Designing a small helical binder for GlpE

A tryptophan, with its broad double ring, sits in a loop of the bacterial thiosulfate sulfurtransferase GlpE. This protein is our target, and we approach it with a 64-residue minibinder built around two helices.

Target sequence: MSDSAVAIESISPTDAWAIMQSEPGVTLIDVRSDMEFLMIGHPRGAVNVPWIDAPDWVVNVNFVANVRKALLGRVSAKGRRSSPVFLICRSGNRSLDAAEALASDGLSDISVIEGGFEGPLDDAHHRNTVAGWRFEDLPWEQC

Starting binder sequence: SDNLSPAERRAEMERENAKLLAAMRAIVRSPDGGAELRRRLRSLSERATAFYDRRFPNDDAPEQ

Here is the predicted structure of the unmutated complex.
Amino acid sequence: MSDSAVAIESISPTDAWAIMQSEPGVTLIDVRSDMEFLMIGHPRGAVNVPWIDAPDWVVNVNFVANVRKALLGRVSAKGRRSSPVFLICRSGNRSLDAAEALASDGLSDISVIEGGFEGPLDDAHHRNTVAGWRFEDLPWEQC
Amino acid sequence: SDNLSPAERRAEMERENAKLLAAMRAIVRSPDGGAELRRRLRSLSERATAFYDRRFPNDDAPEQ
Repeated sequence: MSDSAVAIESISPTDAWAIMQSEPGVTLIDVRSDMEFLMIGHPRGAVNVPWIDAPDWVVNVNFVANVRKALLGRVSAKGRRSSPVFLICRSGNRSLDAAEALASDGLSDISVIEGGFEGPLDDAHHRNTVAGWRFEDLPWEQC
Repeated sequence: SDNLSPAERRAEMERENAKLLAAMRAIVRSPDGGAELRRRLRSLSERATAFYDRRFPNDDAPEQ
């Protein structure tokens, strides 16, 4: 069966935040390592499911199962399968890989957050100055 | 001009990660609040950002 037709959408941080406020079934998943989530900070309301983490720094073989557990816990009372899943990483690359793994497992309605949490390095080697959740001045937390 | 082997670099990265974790635990357990807490959390965030720039040096590159 060719199911690669599942669309992975791209969405701005501001648009994602607005949808999250109006649609309680939406889950924002931060696929960064747990230490990035805790120490650098993360979007308010995000659930951390690491794609790559310490100590081995390779793709987590349980990633898809862990995402599905997180989604089940949030939408199981409604029984909906059409609620959007938003993925965020540091600057965009890891969330694309994570989205493809989820789509390959049959998850639909996946959007990746443009620019990630911190965005790319600028010419002065700083982040949060070009793109991303923090650049767009959206609510975020540490710890 | 870095003389570290890949294994030595990995060990250095793990030691730095442990230091960041210890710093975070110290901040969380501290009775400090207000401006000092915010200053310590901002400093921790900057240190972590620098660490993860080294851990994921190709994060910003296009996928390929």

Every structure here is modelled, and every verdict on binding is a prediction drawn from those models rather than a measurement. Each design makes one or more substitutions in the baseline, the best binder so far, and they are carried forward only if the design beats it. Substitutions always belong to the binder, and target residues are identified as such. The starting binder has no reliable placement on GlpE, so we begin with no contacts to guide us.

1. Does p.Thr49Ile cost us anything in binding to the target? Yes, predicted binding weakens. The substitution trades a hydroxyl in the second helix for extra hydrocarbon. Neither version can be placed on GlpE with confidence, so no contact explains the loss, and the starting sequence remains the baseline.

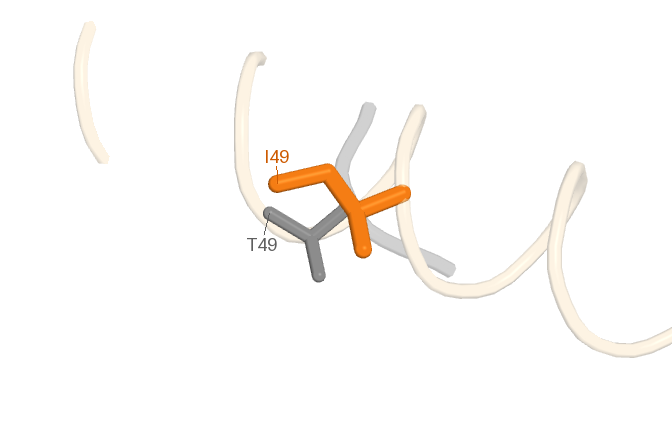
Close-up of p.Thr49Ile with the old binder laid onto the new pose, the old side chain gray and the new one orange; target residues, blue elsewhere, are too distant to draw. The close-ups each come from a single predicted structure, whose polar contacts are dashed; only those that persist from model to model count as bonds in the text.

2. How would you characterise the impact of p.Thr49Leu on the bound state? The modelled bound state is destabilised. Leucine generally suits a helix better than threonine does, yet the binder's position stays uncertain, leaving no contacts to interpret. Thr49 stays.

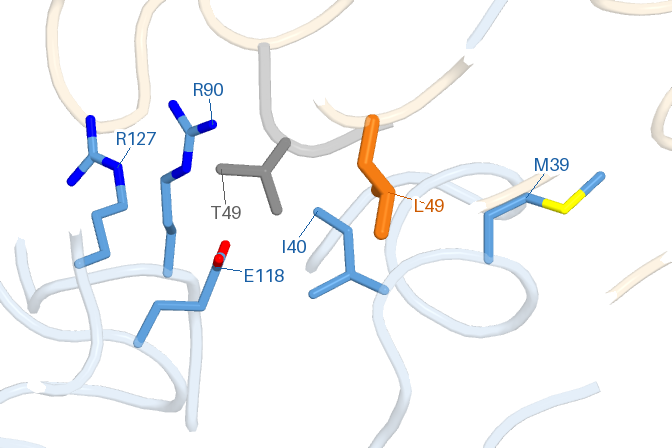
Here p.Thr49Leu appears with target Met39, Ile40, Arg90, Glu118 and Arg127.

3. Would a design combining p.Asn17Ser, p.Tyr52Trp and p.Phe56Glu be preferred over the baseline? No, the baseline is predicted to bind better. These substitutions shorten a polar side chain in the first helix, enlarge a ring in the second and put an acid in the following loop. With no dependable pose before or after, we cannot apportion the blame.

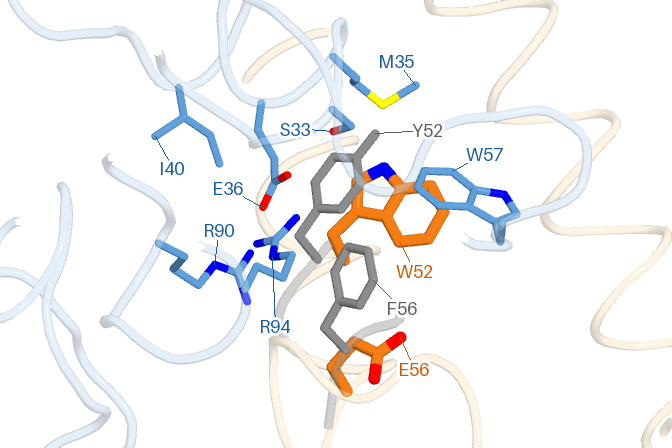
The p.Tyr52Trp and p.Phe56Glu sites are shown with target residues including Met35, Glu36, Trp57 and Arg90.

4. Does p.Tyr52Arg cost us any binding? Yes, some is expected to be lost. A flexible, positively charged chain replaces the aromatic ring in the second helix. The binder still finds no clear seat on the target, so the cause remains open and we keep tyrosine.

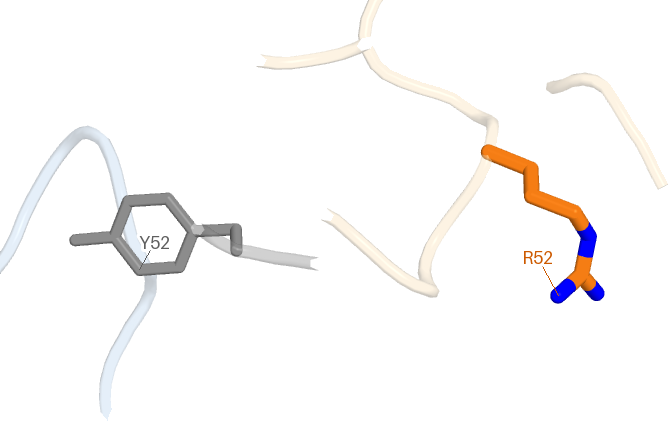
For p.Tyr52Arg, the old binder is laid onto the new pose, with no target residue near enough to draw.

5. What does p.Asn17Gln do to the bound state? The predicted bound state is stabilised, and this design becomes the baseline. The binder now takes a definite position, with Gln17 in its first helix resting against target Met35. Glutamine keeps asparagine's amide and adds one methylene, which plausibly supplies the reach and surface needed to meet the methionine.

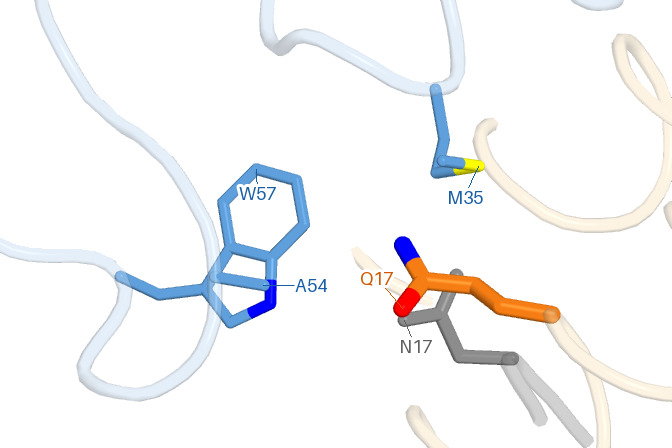
The view of p.Asn17Gln includes target Met35, Ala54 and Trp57.

6. Would p.Leu20Ile be preferred over this new baseline for engaging the target? No, the baseline binds better in the model. Leu20, in the first helix, lies against target Met39, whereas the isoleucine version has no trustworthy pose. The two side chains are isomers, which suggests that shape matters: branching next to the backbone may spoil the fit or weaken the helix.

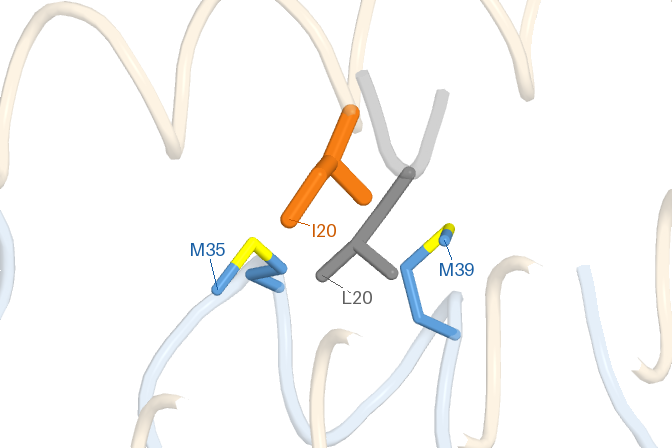
Target Met35 and Met39 are drawn beside p.Leu20Ile.

7. Is there a binding cost to p.Ser45Ile? Yes, the predicted loss is large. Ser45, in the second helix, touches target Ile40 and forms a hydrogen bond to its backbone. With isoleucine, the binder's placement becomes uncertain. A greasy neighbour for target Ile40 may look attractive, but its side chain cannot make that hydrogen bond, a likely reason for the loss.

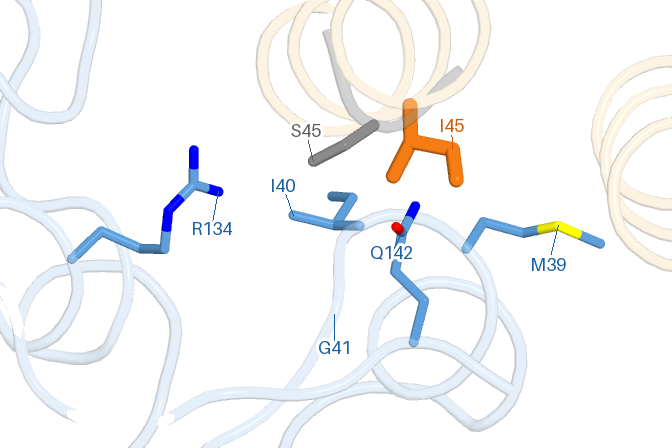
The p.Ser45Ile variant is laid onto the earlier pose, among target Met39, Ile40, Gly41, Arg134 and Gln142.

8. How does p.Ala48Phe affect the bound state? The modelled complex is strongly destabilised. Ala48 tucks its methyl group from the second helix against target Met39 and Ile40, and with phenylalanine no convincing arrangement emerges. Where a methyl already reaches the target, there is probably too little room for a ring.

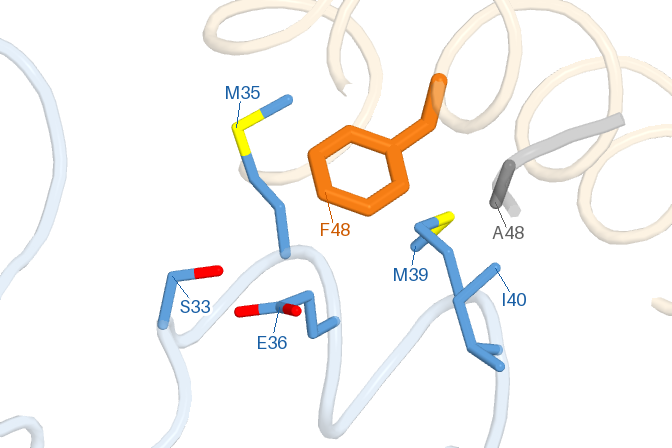
Around p.Ala48Phe are target Ser33, Met35, Glu36, Met39 and Ile40.

9. Would p.Met24His, p.Ser45Leu and p.Tyr52Phe together be preferred over the baseline? No, the baseline is expected to bind far better. In it, Met24 of the first helix meets target Met39 and Cys143, and Ser45 bonds to the backbone of target Ile40. Tyr52 lies against target Met35, Glu36 and Trp57, its backbone hydrogen-bonded to target Arg90. The new design cannot be reliably positioned. Losing the serine hydroxyl echoes design 7, but any of the three substitutions could contribute.

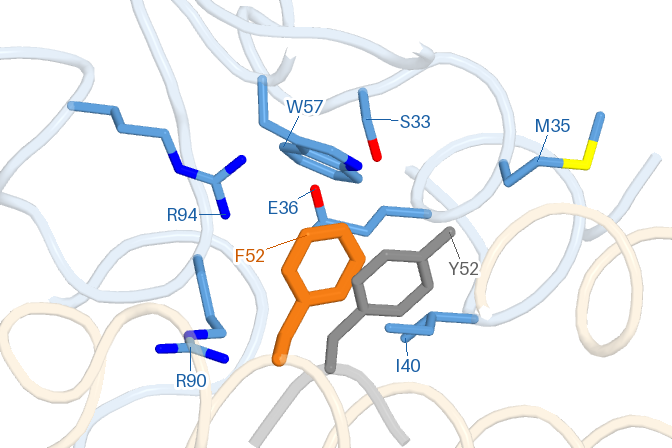
The variant carrying p.Tyr52Phe is laid onto the earlier pose, with target residues including Ser33, Met35, Glu36 and Trp57.

10. Do p.Arg42Leu, p.Leu44Phe and p.Phe56Leu cost us anything? Yes, computed binding falls sharply, and the pose becomes doubtful. Removing Arg42 from the second helix should relieve repulsion from nearby target Arg134. However, the design also replaces Leu44, which contacts target Met39, and the loop's Phe56, which leans on target Trp57 and bonds through its backbone to target Arg90. Any benefit from removing the charge is hidden in the combined result.

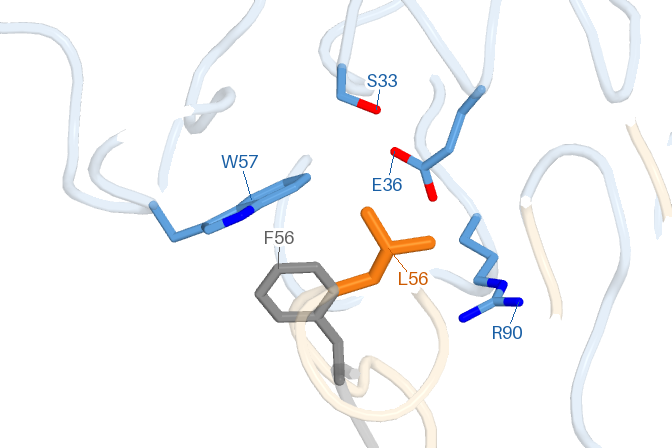
The p.Phe56Leu site appears with target Ser33, Glu36, Trp57 and Arg90.

11. How would you characterise the impact of p.Arg10Ile? The predicted stability of the bound state is essentially unaltered, so the baseline stands. Arg10, in the first helix, touches target Pro55, while isoleucine makes no lasting contact. Elsewhere, binder Asp60 loses a salt bridge with target Arg90 and gains contact with target Pro120. These changes may be minor, or they may cancel.

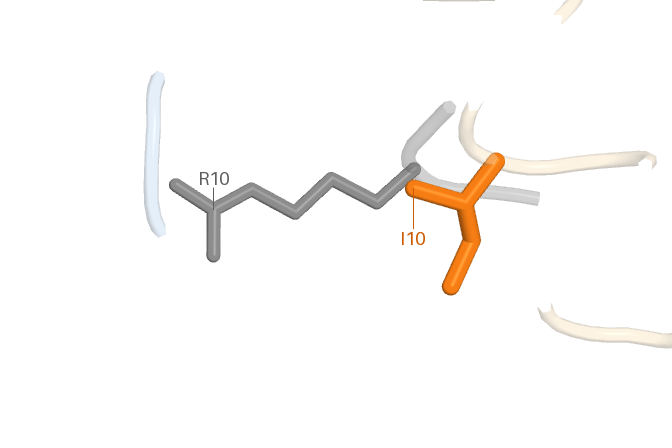
The old binder is laid onto the new pose for p.Arg10Ile, with no target residue within drawing distance.

12. Would p.Leu41Lys be preferred over the baseline? Yes, it is predicted to bind far better, and Lys41 joins Gln17 in the baseline. At this position in the second helix, both residues rest against target Gln142 and hydrogen-bond to it through their backbone. The one contact gained lies elsewhere, between binder Val28 and target Cys143. Lysine may preserve the packing with its hydrocarbon stem while offering water a charged tip, but the contacts do not fully explain so large a gain.

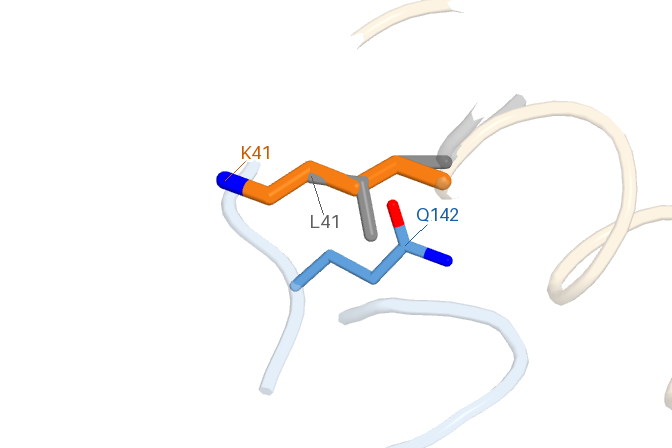
Target Gln142 is shown next to p.Leu41Lys.

13. Does p.Pro62His cost us any binding? There is no clear cost; predicted binding holds about level. Pro62, in the binder's tail, has no persistent partner, and histidine only grazes target Asn93. The backbone of binder Asp59 gains a hydrogen bond to target Ser91, while binder Ser45 loses its packing against target Ile40. With no net advantage, the substitution is not kept.

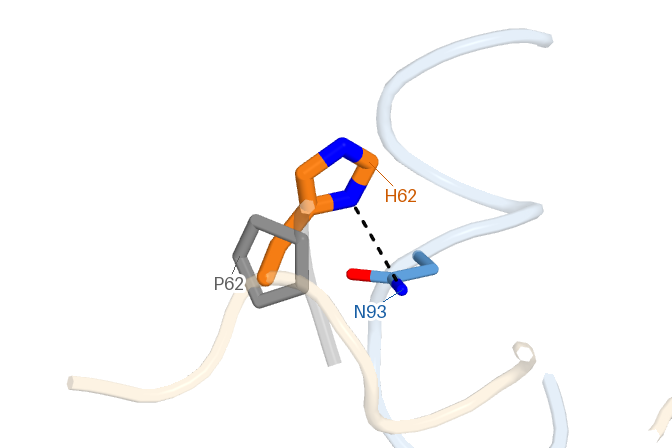
This view shows p.Pro62His with target Asn93.

14. What happens to the bound state with p.Tyr52Pro? It is severely destabilised in the model, and no clear pose remains. Proline cannot match tyrosine's broad contact with target Met35, Glu36 and Trp57. It also tends to disrupt helices, here just where the binder's backbone bonds to target Arg90. Both packing and backbone geometry probably suffer.

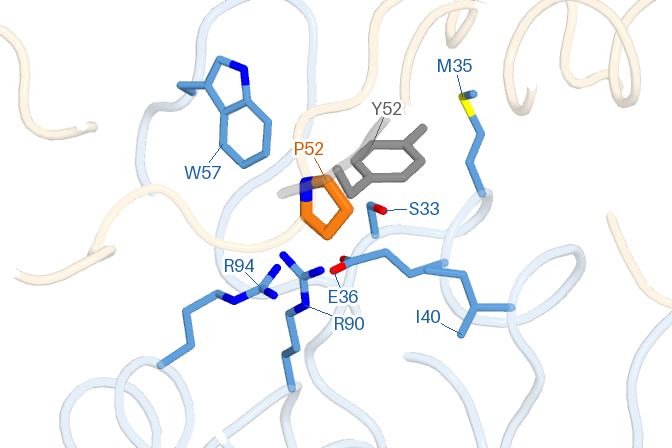
Target residues around p.Tyr52Pro include Met35, Glu36, Trp57 and Arg90.

15. Would p.Leu44Phe alone be preferred over the baseline? No, the baseline is predicted to bind much better. Leu44 presses from the second helix onto target Met39, while the phenylalanine version has no settled placement. Both residues are hydrophobic, so the rigid ring's bulk is the likely problem. It may also have contributed to the loss in design 10.

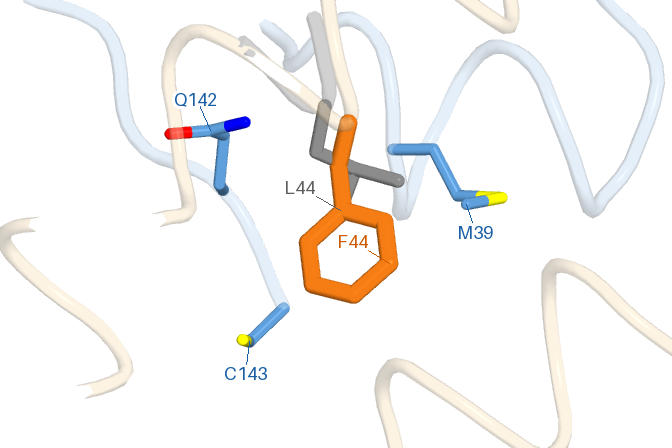
The p.Leu44Phe site is drawn with target Met39, Gln142 and Cys143.

16. Is there a cost to combining p.Leu20Phe, p.Leu44Ile and p.Ala48Leu? Yes, modelled binding declines. All three original residues contact target Met39. Now Phe20 has no stable partner and Ile44 only brushes that methionine, although Leu48 still meets both it and target Ile40. The binder shifts: its Leu21 leaves target Met39 for Trp57, and its Arg25 gains a salt bridge with target Asp34 and contact with target Met35. Binder Met24 and Val28 lose target Leu38 and Cys143, respectively. The new contacts apparently fail to repay the disturbed fit, though no single substitution can be blamed.

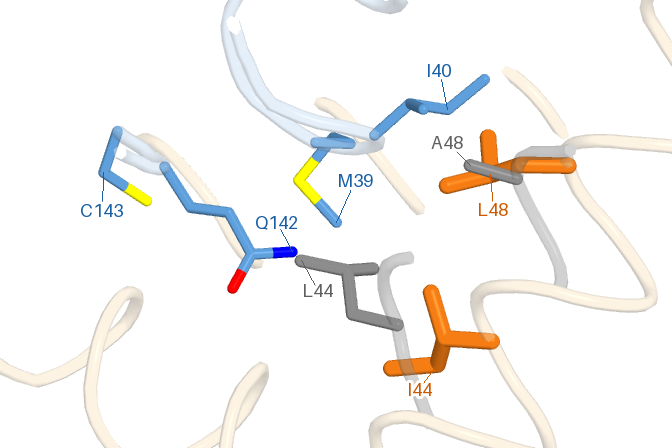
Both p.Ala48Leu and p.Leu44Ile appear with target Met39, Ile40, Gln142 and Cys143.

17. How does the bound state respond to p.Phe56Met? It is predicted to be destabilised. Methionine keeps this loop position in touch with target Trp57 and adds contact with target Arg94, but the binder's backbone hydrogen bond to target Arg90 disappears. A flat ring against the tryptophan may hold the loop in place better than a flexible chain does. Phe56 stays.

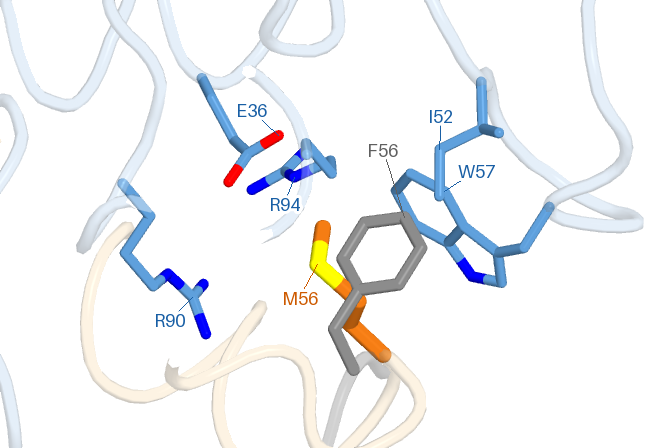
Around p.Phe56Met are target Glu36, Ile52, Trp57, Arg90 and Arg94.

18. Would p.Leu21Tyr, p.Ser45Gln and p.Pro62Leu together be preferred over the baseline? Yes, the design is expected to bind better, and all three are carried forward. In the first helix, Tyr21 keeps leucine's contacts with target Met35 and Met39 and adds packing and a hydrogen bond with target Asp34. Gln45, polar like serine, still touches target Ile40 and bonds to its backbone. Leu62 gives a previously unengaged tail position a partner in target Arg94. The pose shifts too, bringing binder Met13 onto target Trp57, and binder Leu20 and Phe51 onto target Met35. Lost in exchange are hydrogen bonds from Thr49 to target Glu118 and from the Tyr52 backbone to target Arg90, along with Asp59's salt bridge to target Arg94. The credit belongs to the combination, since none of its substitutions is tested alone.

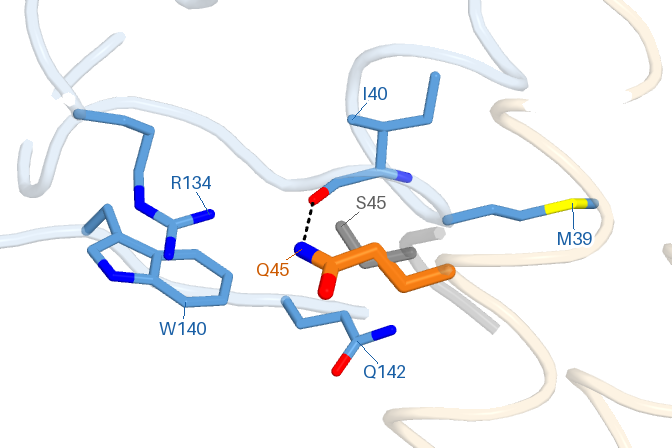
The p.Ser45Gln site is shown with target Met39, Ile40, Arg134, Trp140 and Gln142.

19. Does p.Thr49Ile cost us anything on this baseline? Yes, predicted binding drops steeply, and threonine stays. Thr49 makes only glancing contact with target Ile40 and Glu118, yet with isoleucine the binder loses its well-defined position. Such light contacts hardly explain the size of the loss. A larger nonpolar group may be unwelcome beside the glutamate, which would also fit designs 1 and 2.

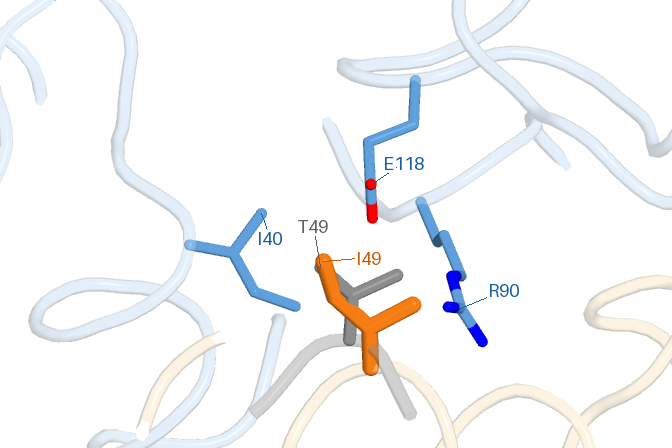
Here p.Thr49Ile appears with target Ile40, Arg90 and Glu118.

The best binder overall is design 18, which carries p.Asn17Gln, p.Leu21Tyr, p.Leu41Lys, p.Ser45Gln and p.Pro62Leu. It is predicted to bind far better than the starting sequence, and its interface is modelled with confidence.

Final binder sequence: SDNLSPAERRAEMEREQAKLYAAMRAIVRSPDGGAELRRRKRSLQERATAFYDRRFPNDDALEQ

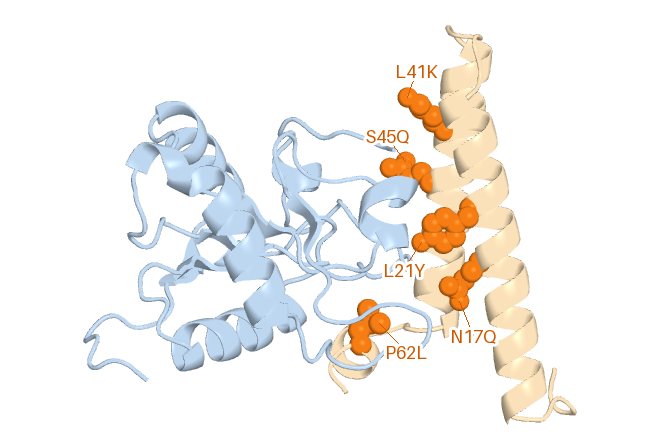
The whole final complex shows the target in pale blue and the binder in pale orange, with side chains that differ from the start as orange spheres.

What, then, does GlpE want from a binder? The predictions favor a closely fitted hydrophobic surface over target Met35, Met39 and Ile40. Binder Leu20, Met24, Leu44, Ala48 and Phe51 supply it, with leucine preferred at 20 and 44 and a small side chain at 48. Around that core, they favor residues that combine packing surface with a polar end. Gln17 at target Met35 and Lys41 at target Gln142 each help as single substitutions, while Tyr21 at target Asp34 and Gln45 at the backbone of target Ile40 are supported only as part of a group.

The models also favor keeping the rings of binder Tyr52 and Phe56 against target Trp57, with Tyr52 hydrogen-bonded to target Ser33. Nearby, acids complement the target's arginines: binder Asp53 pairs with target Arg90 and Arg127, and binder Asp59 with target Arg90, although neither acid is tested by substitution.

The changes to avoid, according to these predictions, are extra bulk at binder positions 44 and 48, isoleucine at 20, loss of the ring at 52 or 56, and purely hydrocarbon side chains at 45 and 49. Even on this greasy patch, they favor the fitting shape and a well-placed polar group over simply adding hydrophobic surface.